# Reading a Nanobody Interface, One Swap at a Time

The surface this binder covers is mostly helix. A phenylalanine and a tryptophan offer broad greasy faces, small alanines sit among them, and arginines add positive charge. Nearby strands supply a few more residues at the edge. The target is a GIY-YIG domain-containing protein from Alphaproteobacteria, and the binder is a nanobody, a single antibody domain that reaches its target mainly through three loops, CDR1 to CDR3.

Structures and outcomes alike are computed, not measured: every verdict on binding here is a prediction that rests on a modelled interface.

Target sequence: MSGQTAFWFKLVVPEGIDLSRPGIYQWTIEGVGTYIGQSRNLRSRLREYDNNVRKLAAGLPYRKSKPYAFRAVHRELHAAKSSGAEITVTILENCGLKELNARERFWIAARATLNGPHTAR

Starting binder sequence: EVQLVESGGGLVQAGGSLRLSCAASGSTSNIDVMGWYRQAPGKQRVVVASINRSGIALYSNSVKGRFTISRDNAKNTVYLQMNSLKPEDTAVYYCWLLTKSNKQYWGQGTQVTVSS

Folding the sequences together gives this model.
Amino acid sequence: MSGQTAFWFKLVVPEGIDLSRPGIYQWTIEGVGTYIGQSRNLRSRLREYDNNVRKLAAGLPYRKSKPYAFRAVHRELHAAKSSGAEITVTILENCGLKELNARERFWIAARATLNGPHTAR
Amino acid sequence: EVQLVESGGGLVQAGGSLRLSCAASGSTSNIDVMGWYRQAPGKQRVVVASINRSGIALYSNSVKGRFTISRDNAKNTVYLQMNSLKPEDTAVYYCWLLTKSNKQYWGQGTQVTVSS
């Protein structure tokens, strides 16, 4: 994260993480569960989440060419934000581009993609 | 609060073996993922191996087939068996863990030096 713009969600960046690099992240949504994701550029992915949920809240289209193509995770985050749930994204690790899929699977297995009652296999 | 203590580092000739151990103490009930990182002089700290509570392990490409990570959940201890050591394995090796609440803890590091 750079600049002065604050994200609408809580961001946790452990020591040694470089947001300009690829990595694995976890959304923790109070009362809903957890999601594990990956990105080739963590900073860009964080901005994407920030912008798309703001668009949903404002009734704005995803893009001119695809006005309704918000991903399910965007809609889930928007619903949780609207209900006042605590929403946090934690960066779990940086890794190489060729390792993204394997490391995402490792973290899904470790976390079962949910926290507490929403933990799935 | 969790404390990590590494042991087992040292000087070894190329082709040799070392076994690293790391014991976690303190508030250990929430430990989830454990692993090993290393940092060679002038380089970034990078992952070597990770292991979850179920024993599923993942290795960096540079150590696959040579290193084996294991853990003893009852002792809250993670091990790294390092075989067929090469000079490029020379680094400070750090024990690392992540709790279920995403708190990260690091050991102080143990030096591994592989001479040719």

Residues are numbered sequentially along each chain as shown. In the starting model, the binder's D32 (CDR1) forms a salt bridge with the target's R111, while V33 lies against F106 and W107. In CDR2, S50 hydrogen-bonds to R103 and rests on F106, N52 also meets F106, and L58 covers A102, R103 and F106. In CDR3, W96 and L98 pack against W107, the backbone of T99 hydrogen-bonds to R111, and N102 touches T90 and hydrogen-bonds to R111. From the framework, Q44 hydrogen-bonds to R21 and V47 leans on R103.

Each design below is compared with the parent, meaning the best design so far.

## 1. S50M, L98D, T99E

Q: In the parent, S50 hydrogen-bonds to the target's R103 and rests on F106, L98 packs against W107, and T99 uses its backbone to hydrogen-bond R111. Would you expect S50M, L98D and T99E together to loosen this binder's hold on the target?

A: Yes, the hold is predicted to loosen greatly, and the parent stays. The model finds no dependable placement for any of the three new side chains. One likely contributor is L98D, which puts a charged group where a greasy one met W107, though the swaps were not tested apart.

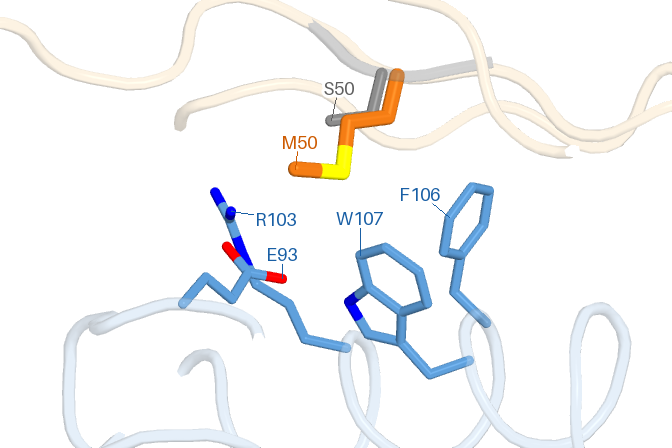
Close-up of S50M near the target's E93, R103, F106 and W107, with the old side chain in gray, the new one in orange and the target's residues in blue. Only one of the repeated predictions is pictured each time, with dashes for its possible hydrogen bonds; the text counts only contacts that most of the models share.

## 2. L58Y

Q: L58, in CDR2, lies across the target's A102, R103 and F106. How should the L58Y variant be ranked against the parent in predicted binding?

A: Above the parent: it is predicted to bind better, and L58Y is carried forward. Y58 covers the same three residues. As the only swap, it earns the credit. A plausible reason is that tyrosine's larger, aromatic side chain suits a patch containing both F106 and an arginine.

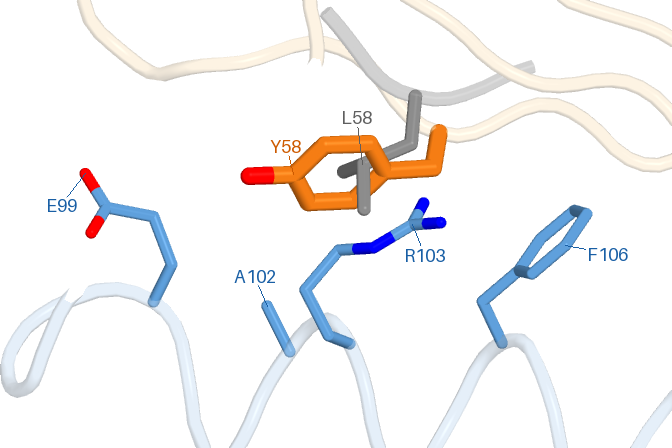
Close-up of L58Y with the target's E99, A102, R103 and F106.

## 3. Y58F, L98I, Q104R

Q: The parent's Y58 now covers A102, R103 and F106, L98 packs against W107, and Q104, late in CDR3, only grazes the target's P14 and E15. True or false: Y58F, L98I and Q104R together make this a weaker predicted binder?

A: True, it is predicted to become much weaker, and the parent stays. None of the new residues gets a trustworthy position in the model. Two of the swaps look gentle on paper, since phenylalanine keeps the ring and isoleucine stays greasy. The contacts cannot say which of the three does the harm.

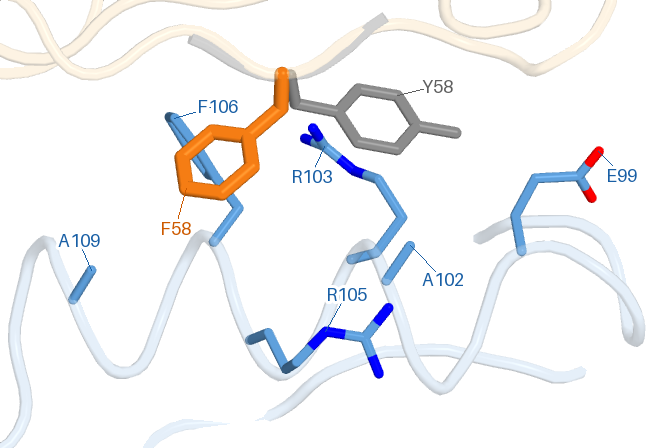
Close-up of Y58F, laid onto the earlier design's pose, with the target's E99, A102, R103, R105, F106 and A109.

## 4. I56V, Y58K

Q: I56, in CDR2, lightly brushes the target's F106 and A109, while Y58 covers A102, R103 and F106. Would you expect I56V and Y58K to loosen the binder's hold?

A: Yes, the predicted hold loosens greatly, and the parent stays. Neither new side chain can be placed with confidence. Y58K is the more drastic change: it removes the aromatic ring and sets a positive charge beside R103, which is also positive. That probably hurts, but the pair was only tried together.

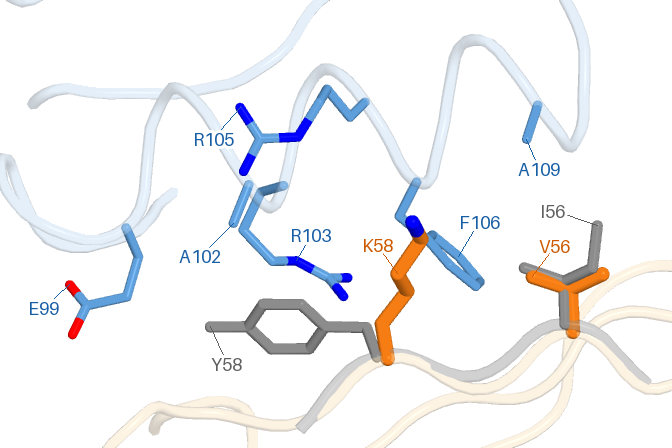
Close-up of Y58K and I56V, laid onto the earlier design's pose, with the target's E99, A102, R103, R105, F106 and A109.

## 5. I51L, N52L

Q: Both residues sit in CDR2 and touch the target only lightly in the parent, I51 at F106 and N52 at F106, A109 and A110. How should a variant with I51L and N52L be ranked against the parent?

A: Below the parent, and by a wide margin in the prediction; the parent stays. The model offers no reliable pose for either leucine. I51L merely reshapes a greasy side chain, whereas N52L trades a polar one for a greasy one, perhaps the costlier step. Weak contact evidently does not make a position free to change.

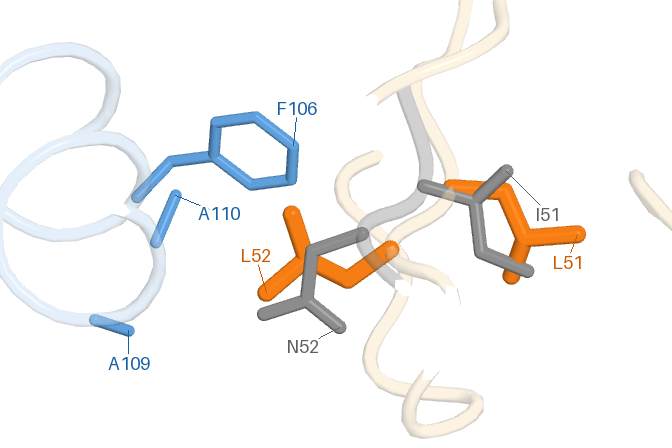
Close-up of N52L and I51L with the target's F106, A109 and A110.

## 6. D32A, Y58V, L98V

Q: D32 holds the target's R111 in a salt bridge, Y58 covers A102, R103 and F106, and L98 packs against W107. True or false: D32A, Y58V and L98V together make the binder weaker?

A: True, the prediction is a much weaker binder, and the parent stays. The new residues have no well-defined positions. All three swaps shrink the side chain, and alanine also lacks the charge that D32 used against R111. Loss of that salt bridge is a reasonable suspect, but the set does not isolate it.

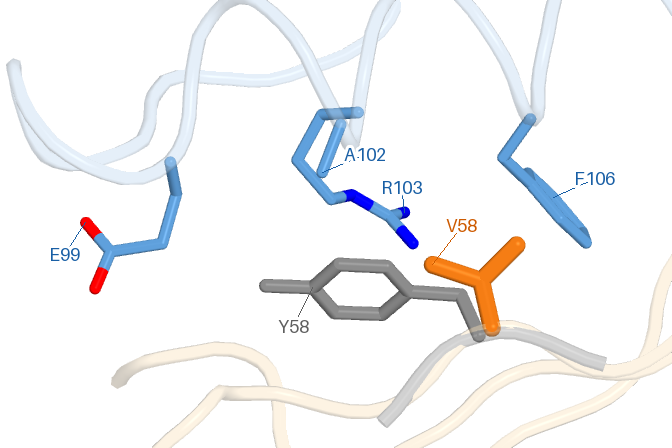
Close-up of Y58V, laid onto the earlier design's pose, with the target's E99, A102, R103 and F106.

## 7. S50M, N102Q

Q: S50 hydrogen-bonds to R103 and rests on F106. N102, in CDR3, touches T90 and hydrogen-bonds to R111. Would you expect S50M and N102Q to loosen the binder's hold?

A: Yes, the hold is predicted to loosen greatly, and the parent stays. This time the new contacts are visible. M50 still rests on F106 but loses the hydrogen bond to R103, as methionine's greasy side chain would suggest. Q102 keeps both of the asparagine's contacts, and Y58 gains a hydrogen bond to R103. With so much preserved, the contacts do not explain so large a drop.

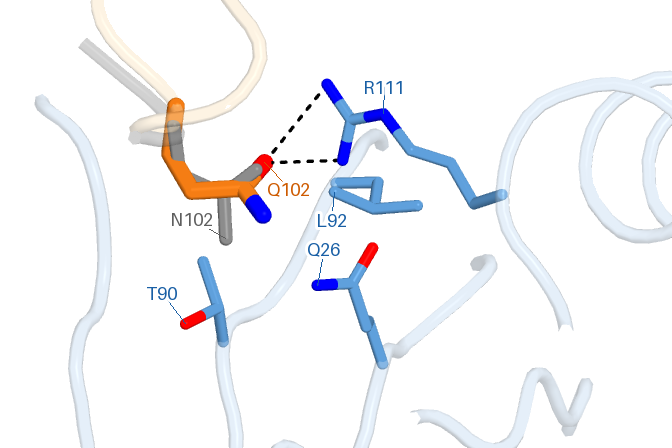
Close-up of N102Q with the target's Q26, T90, L92 and R111.

## 8. N102H, Q104K

Q: N102 touches T90 and hydrogen-bonds to R111, while Q104 only grazes P14 and E15. How should the variant with N102H and Q104K be ranked against the parent?

A: Well below the parent in predicted binding, so the parent stays. Both replacements lack a settled place in the model. Histidine brings a ring in place of asparagine's compact polar group, which may sit poorly there, but Q104K changed at the same time and could share the blame.

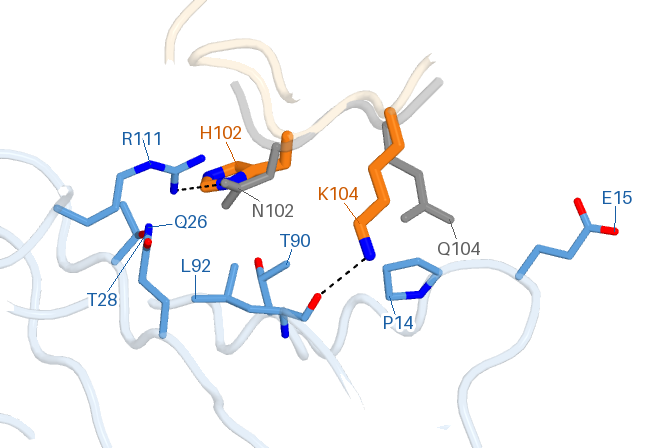
Close-up of N102H and Q104K with the target's P14, E15, Q26, T28, T90, L92 and R111.

## 9. D32Y, I56F, N102D

Q: D32 forms the salt bridge with R111, I56 brushes F106 and A109, and N102 touches T90 and hydrogen-bonds to R111. True or false: D32Y, I56F and N102D together make the binder weaker?

A: True, it is predicted to be much weaker, and the parent stays. No new side chain is placed convincingly. D32Y removes one negative charge while N102D adds another, and both positions face R111. The likely lesson is that moving the charge does not replace the original salt bridge, though I56F may also contribute.

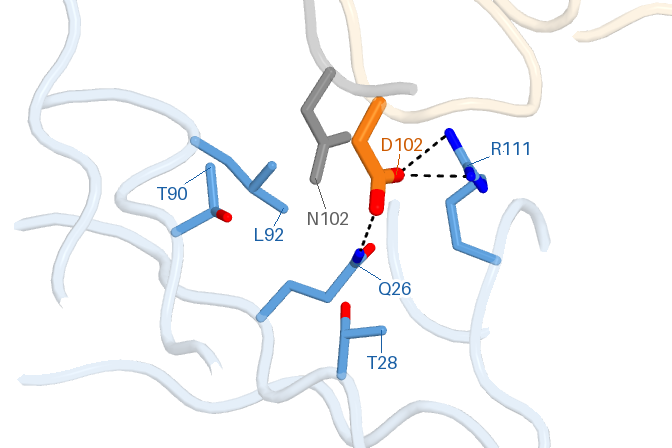
Close-up of N102D with the target's Q26, T28, T90, L92 and R111.

## 10. V33I, S50Q, N52S

Q: V33 packs on F106 and W107, S50 hydrogen-bonds to R103 and rests on F106, and N52 lightly touches F106, A109 and A110. Would you expect V33I, S50Q and N52S to loosen the binder's hold?

A: No, the hold is predicted to tighten, and all three swaps are carried forward. I33 and Q50 keep the contacts of the residues they replace, S52 now packs on A110, and I56 settles on F106. Some contacts disappear: Q44 with R21, V47 with R103, and W96 with W107. The gain may come from a closer fit around F106 and A110, but it belongs to the trio, not to any one member.

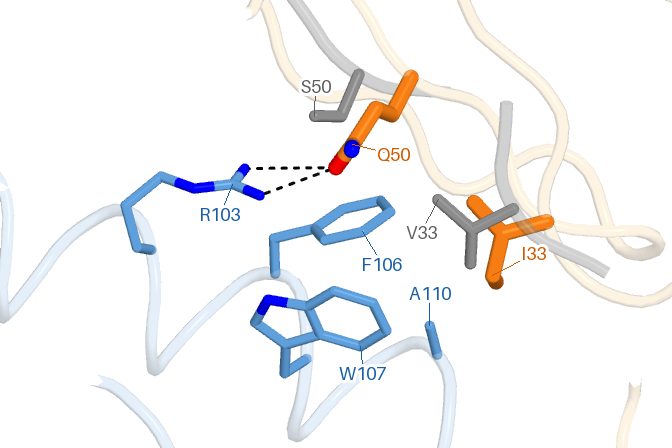
Close-up of V33I and S50Q with the target's R103, F106, W107 and A110.

## 11. Y58M

Q: In the new parent, Y58 packs on R103 and F106. How should the Y58M variant be ranked against it?

A: Far below the parent in predicted binding, so tyrosine stays. Yet M58 packs on A102, R103 and F106, at least as many neighbors as before, so the contacts do not explain the loss. Methionine is greasy and flexible but has neither a ring nor a hydroxyl, and one or both may be what matters. Because this swap stands alone, the blame is clear even if the mechanism is not.

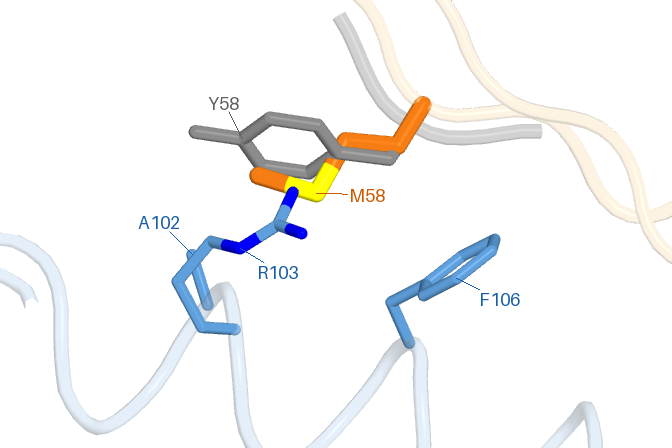
Close-up of Y58M with the target's A102, R103 and F106.

## 12. I56V, L98I

Q: I56 packs on F106 and A109, and L98 packs on W107. True or false: I56V and L98I together make the binder weaker?

A: False, it is predicted to become a stronger binder, and both swaps are carried forward. V56 and I98 keep the old contacts, and I33 now also packs on A110. Small changes of greasy shape may let the loops settle better. Each swap had appeared earlier in a losing set, which hints that its companions there did the damage, although the parent has changed since.

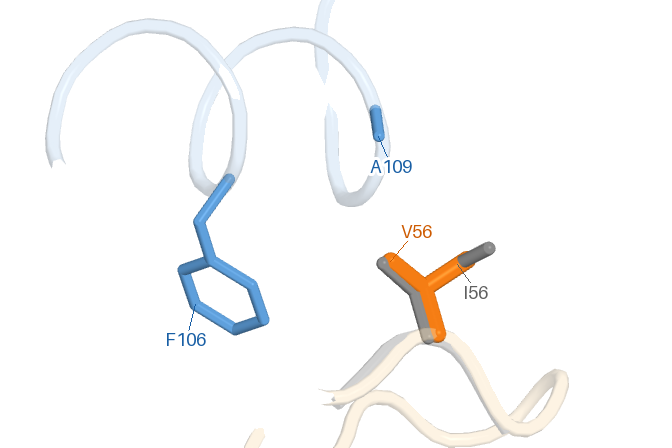
Close-up of I56V with the target's F106 and A109.

## 13. I33L, Q50S, Q104R

Q: I33 packs on F106, W107 and A110, Q50 hydrogen-bonds to R103 and rests on F106, and Q104 lightly touches L92. Would you expect I33L, Q50S and Q104R to loosen the binder's hold?

A: Yes, the predicted hold loosens greatly, and the parent stays. L33 and S50 keep the parent's contacts, and R104 even gains some, packing on P14 and L92 and hydrogen-bonding to the backbone of I91 and L92. Meanwhile S52 loses A110 and V56 loses A109. The new arginine contacts may come at the expense of the fit in CDR2, but the set does not prove it.

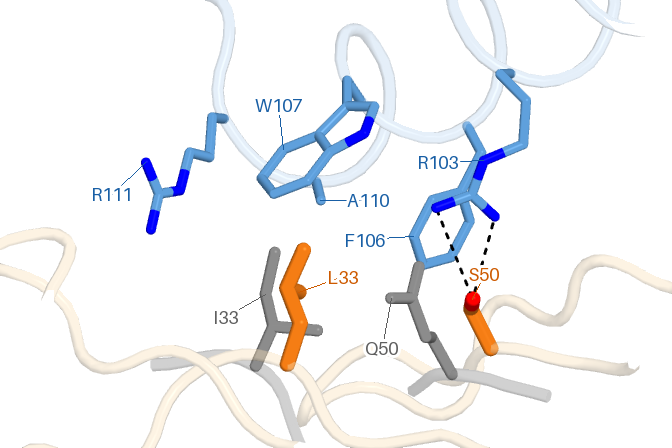
Close-up of I33L and Q50S with the target's R103, F106, W107, A110 and R111.

## 14. S52Y, I98V

Q: S52 packs on A110, and I98 packs on W107. How should the variant with S52Y and I98V be ranked against the parent?

A: Far below the parent, by prediction, and the parent stays. The model commits to no position for either residue. Tyrosine is much larger than serine, so crowding near A110 is a fair guess, while I98V is a modest trim whose share remains unknown.

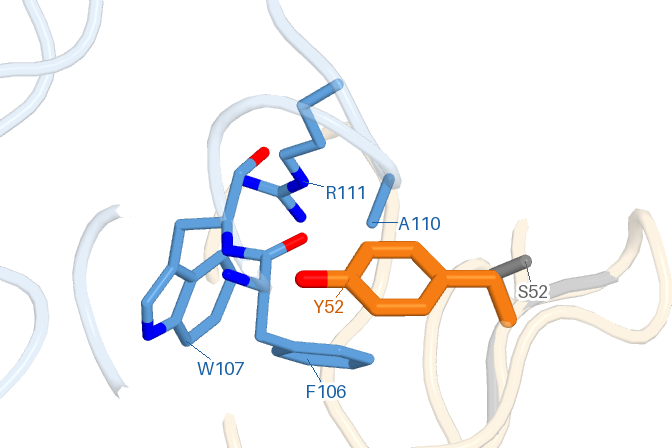
Close-up of S52Y, laid onto the earlier design's pose, with the target's F106, W107, A110 and R111.

## 15. V56W, I98W

Q: V56 packs on F106 and A109, and I98 packs on W107. True or false: V56W and I98W together make the binder weaker?

A: True, it is predicted to be plainly weaker, and the parent stays. The tryptophans do reach more of the target: W56 adds R105 to F106 and A109, and W98 adds L92 to W107. But N102 no longer packs on T90. Side chains this bulky may disturb their neighbors, so wider contact need not mean a better predicted hold.

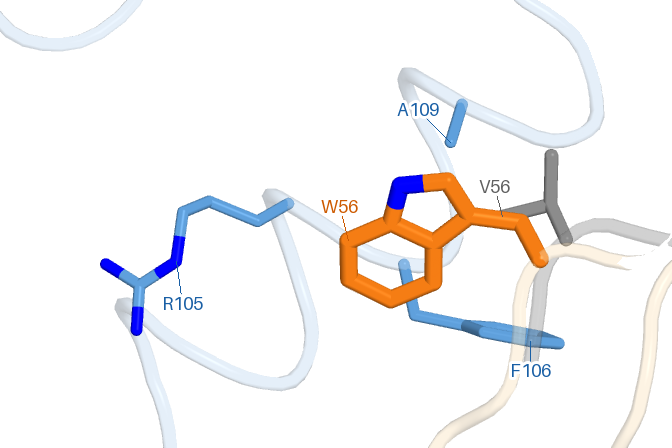
Close-up of V56W with the target's R105, F106 and A109.

## 16. S52E, Y58H, I98S

Q: S52 packs on A110, Y58 covers A102, R103 and F106, and I98 packs on W107. Would you expect S52E, Y58H and I98S to loosen the binder's hold?

A: Yes, a great deal in the prediction, and the parent stays. All three new residues are left without a credible pose. I98S replaces a greasy side chain with a small polar one opposite W107, a probable cost, but the other two swaps are substantial as well.

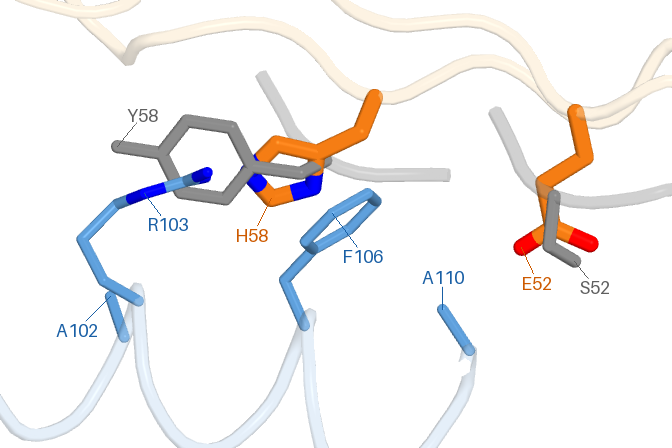
Close-up of Y58H and S52E with the target's A102, R103, F106 and A110.

## 17. D32R, S52P

Q: D32 holds R111 in a salt bridge, and S52 packs on A110. How should the variant with D32R and S52P be ranked against the parent?

A: Far below the parent in predicted binding, so the parent stays. Neither residue is modelled with any certainty. D32R reverses the charge facing the positive R111, so attraction probably gives way to repulsion. S52P could add harm of its own, as proline stiffens a loop.

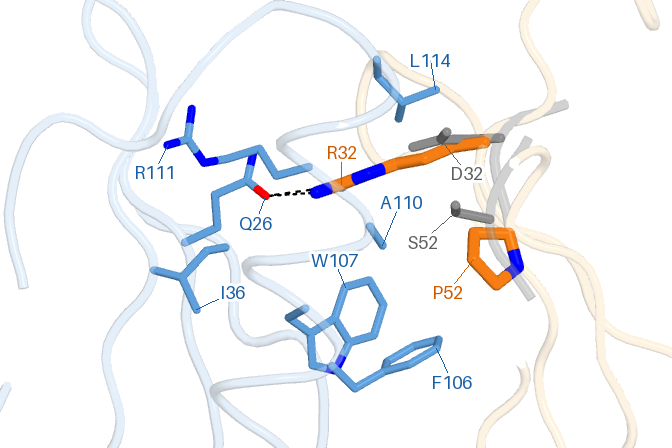
Close-up of D32R and S52P with the target's Q26, I36, F106, W107, A110, R111 and L114.

## 18. D32K, T99N

Q: D32 forms the salt bridge with R111, and T99 hydrogen-bonds to the same arginine through its backbone. True or false: D32K and T99N together make the binder weaker?

A: True, the prediction is a much weaker binder, and the parent stays. K32 makes no lasting contact with the target, N99 only skims R111, and Y58 loses A102. Like charges at K32 and R111 would be expected to repel. The backbone hydrogen bond at position 99 is also gone, so the two effects cannot be separated.

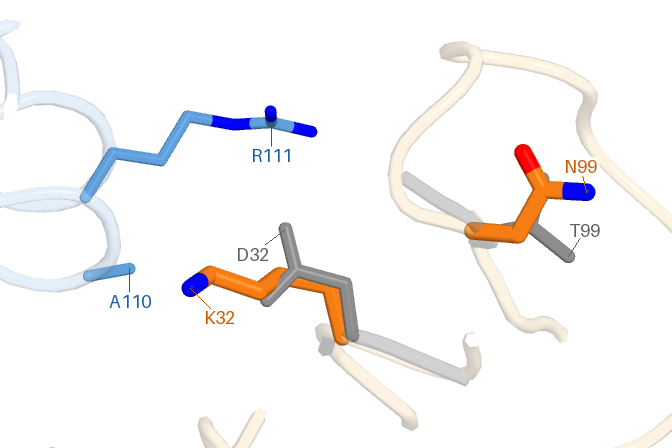
Close-up of D32K and T99N with the target's A110 and R111.

## The best design and what this target wants

The best design is the parent left standing after design 18. It carries V33I, S50Q, N52S, I56V, L58Y and L98I, and is predicted to bind far better than the start.

Final binder sequence: EVQLVESGGGLVQAGGSLRLSCAASGSTSNIDIMGWYRQAPGKQRVVVAQISRSGVAYYSNSVKGRFTISRDNAKNTVYLQMNSLKPEDTAVYYCWLITKSNKQYWGQGTQVTVSS

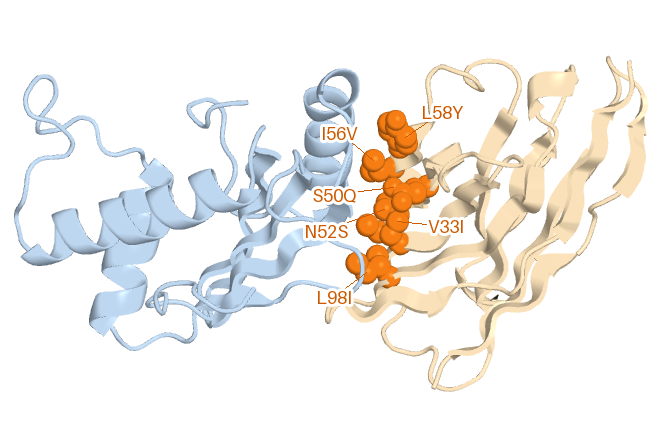
The whole final complex, with the target in pale blue, the binder in pale orange, and the side chains that differ from the start as orange spheres.

The predictions favor a binder that answers the target's R111 with a negative charge and its F106 and W107 with well-fitted greasy side chains. At position 32, aspartate is the one to keep: alanine, tyrosine, arginine and lysine all appear in much weaker designs, though always with companions. N102 also serves R111, and no set that replaced it did well, even when glutamine kept its contacts. T99 reaches R111 through its backbone, so its side chain is not the point, but both sets that changed it lost.

Position 58 gives the firmest lesson, because two swaps there were tested alone. Tyrosine is predicted to beat leucine, and methionine to fall far behind tyrosine. Phenylalanine, lysine, valine and histidine also appear only in losing sets.

Around F106, W107 and A110, the predictions favor medium-sized greasy residues: isoleucine at 33, valine at 56 and isoleucine at 98. Tryptophan at both 56 and 98 is predicted to weaken the hold, and aspartate or serine at 98 appears only in losing company. At 50, a polar residue that can hydrogen-bond to R103 looks better than methionine. At 52, small serine belongs to a winning set, while leucine, tyrosine, glutamate and proline belong to losing ones.

What to avoid, then, is positive charge facing R111, bulk pressed in for its own sake, and the belief that more contacts guarantee a better result. Q104 illustrates the last point: arginine there gained contacts in a design that was still predicted to be much weaker. Most of these lessons come from swaps made together, so testing them one at a time would be the natural next step.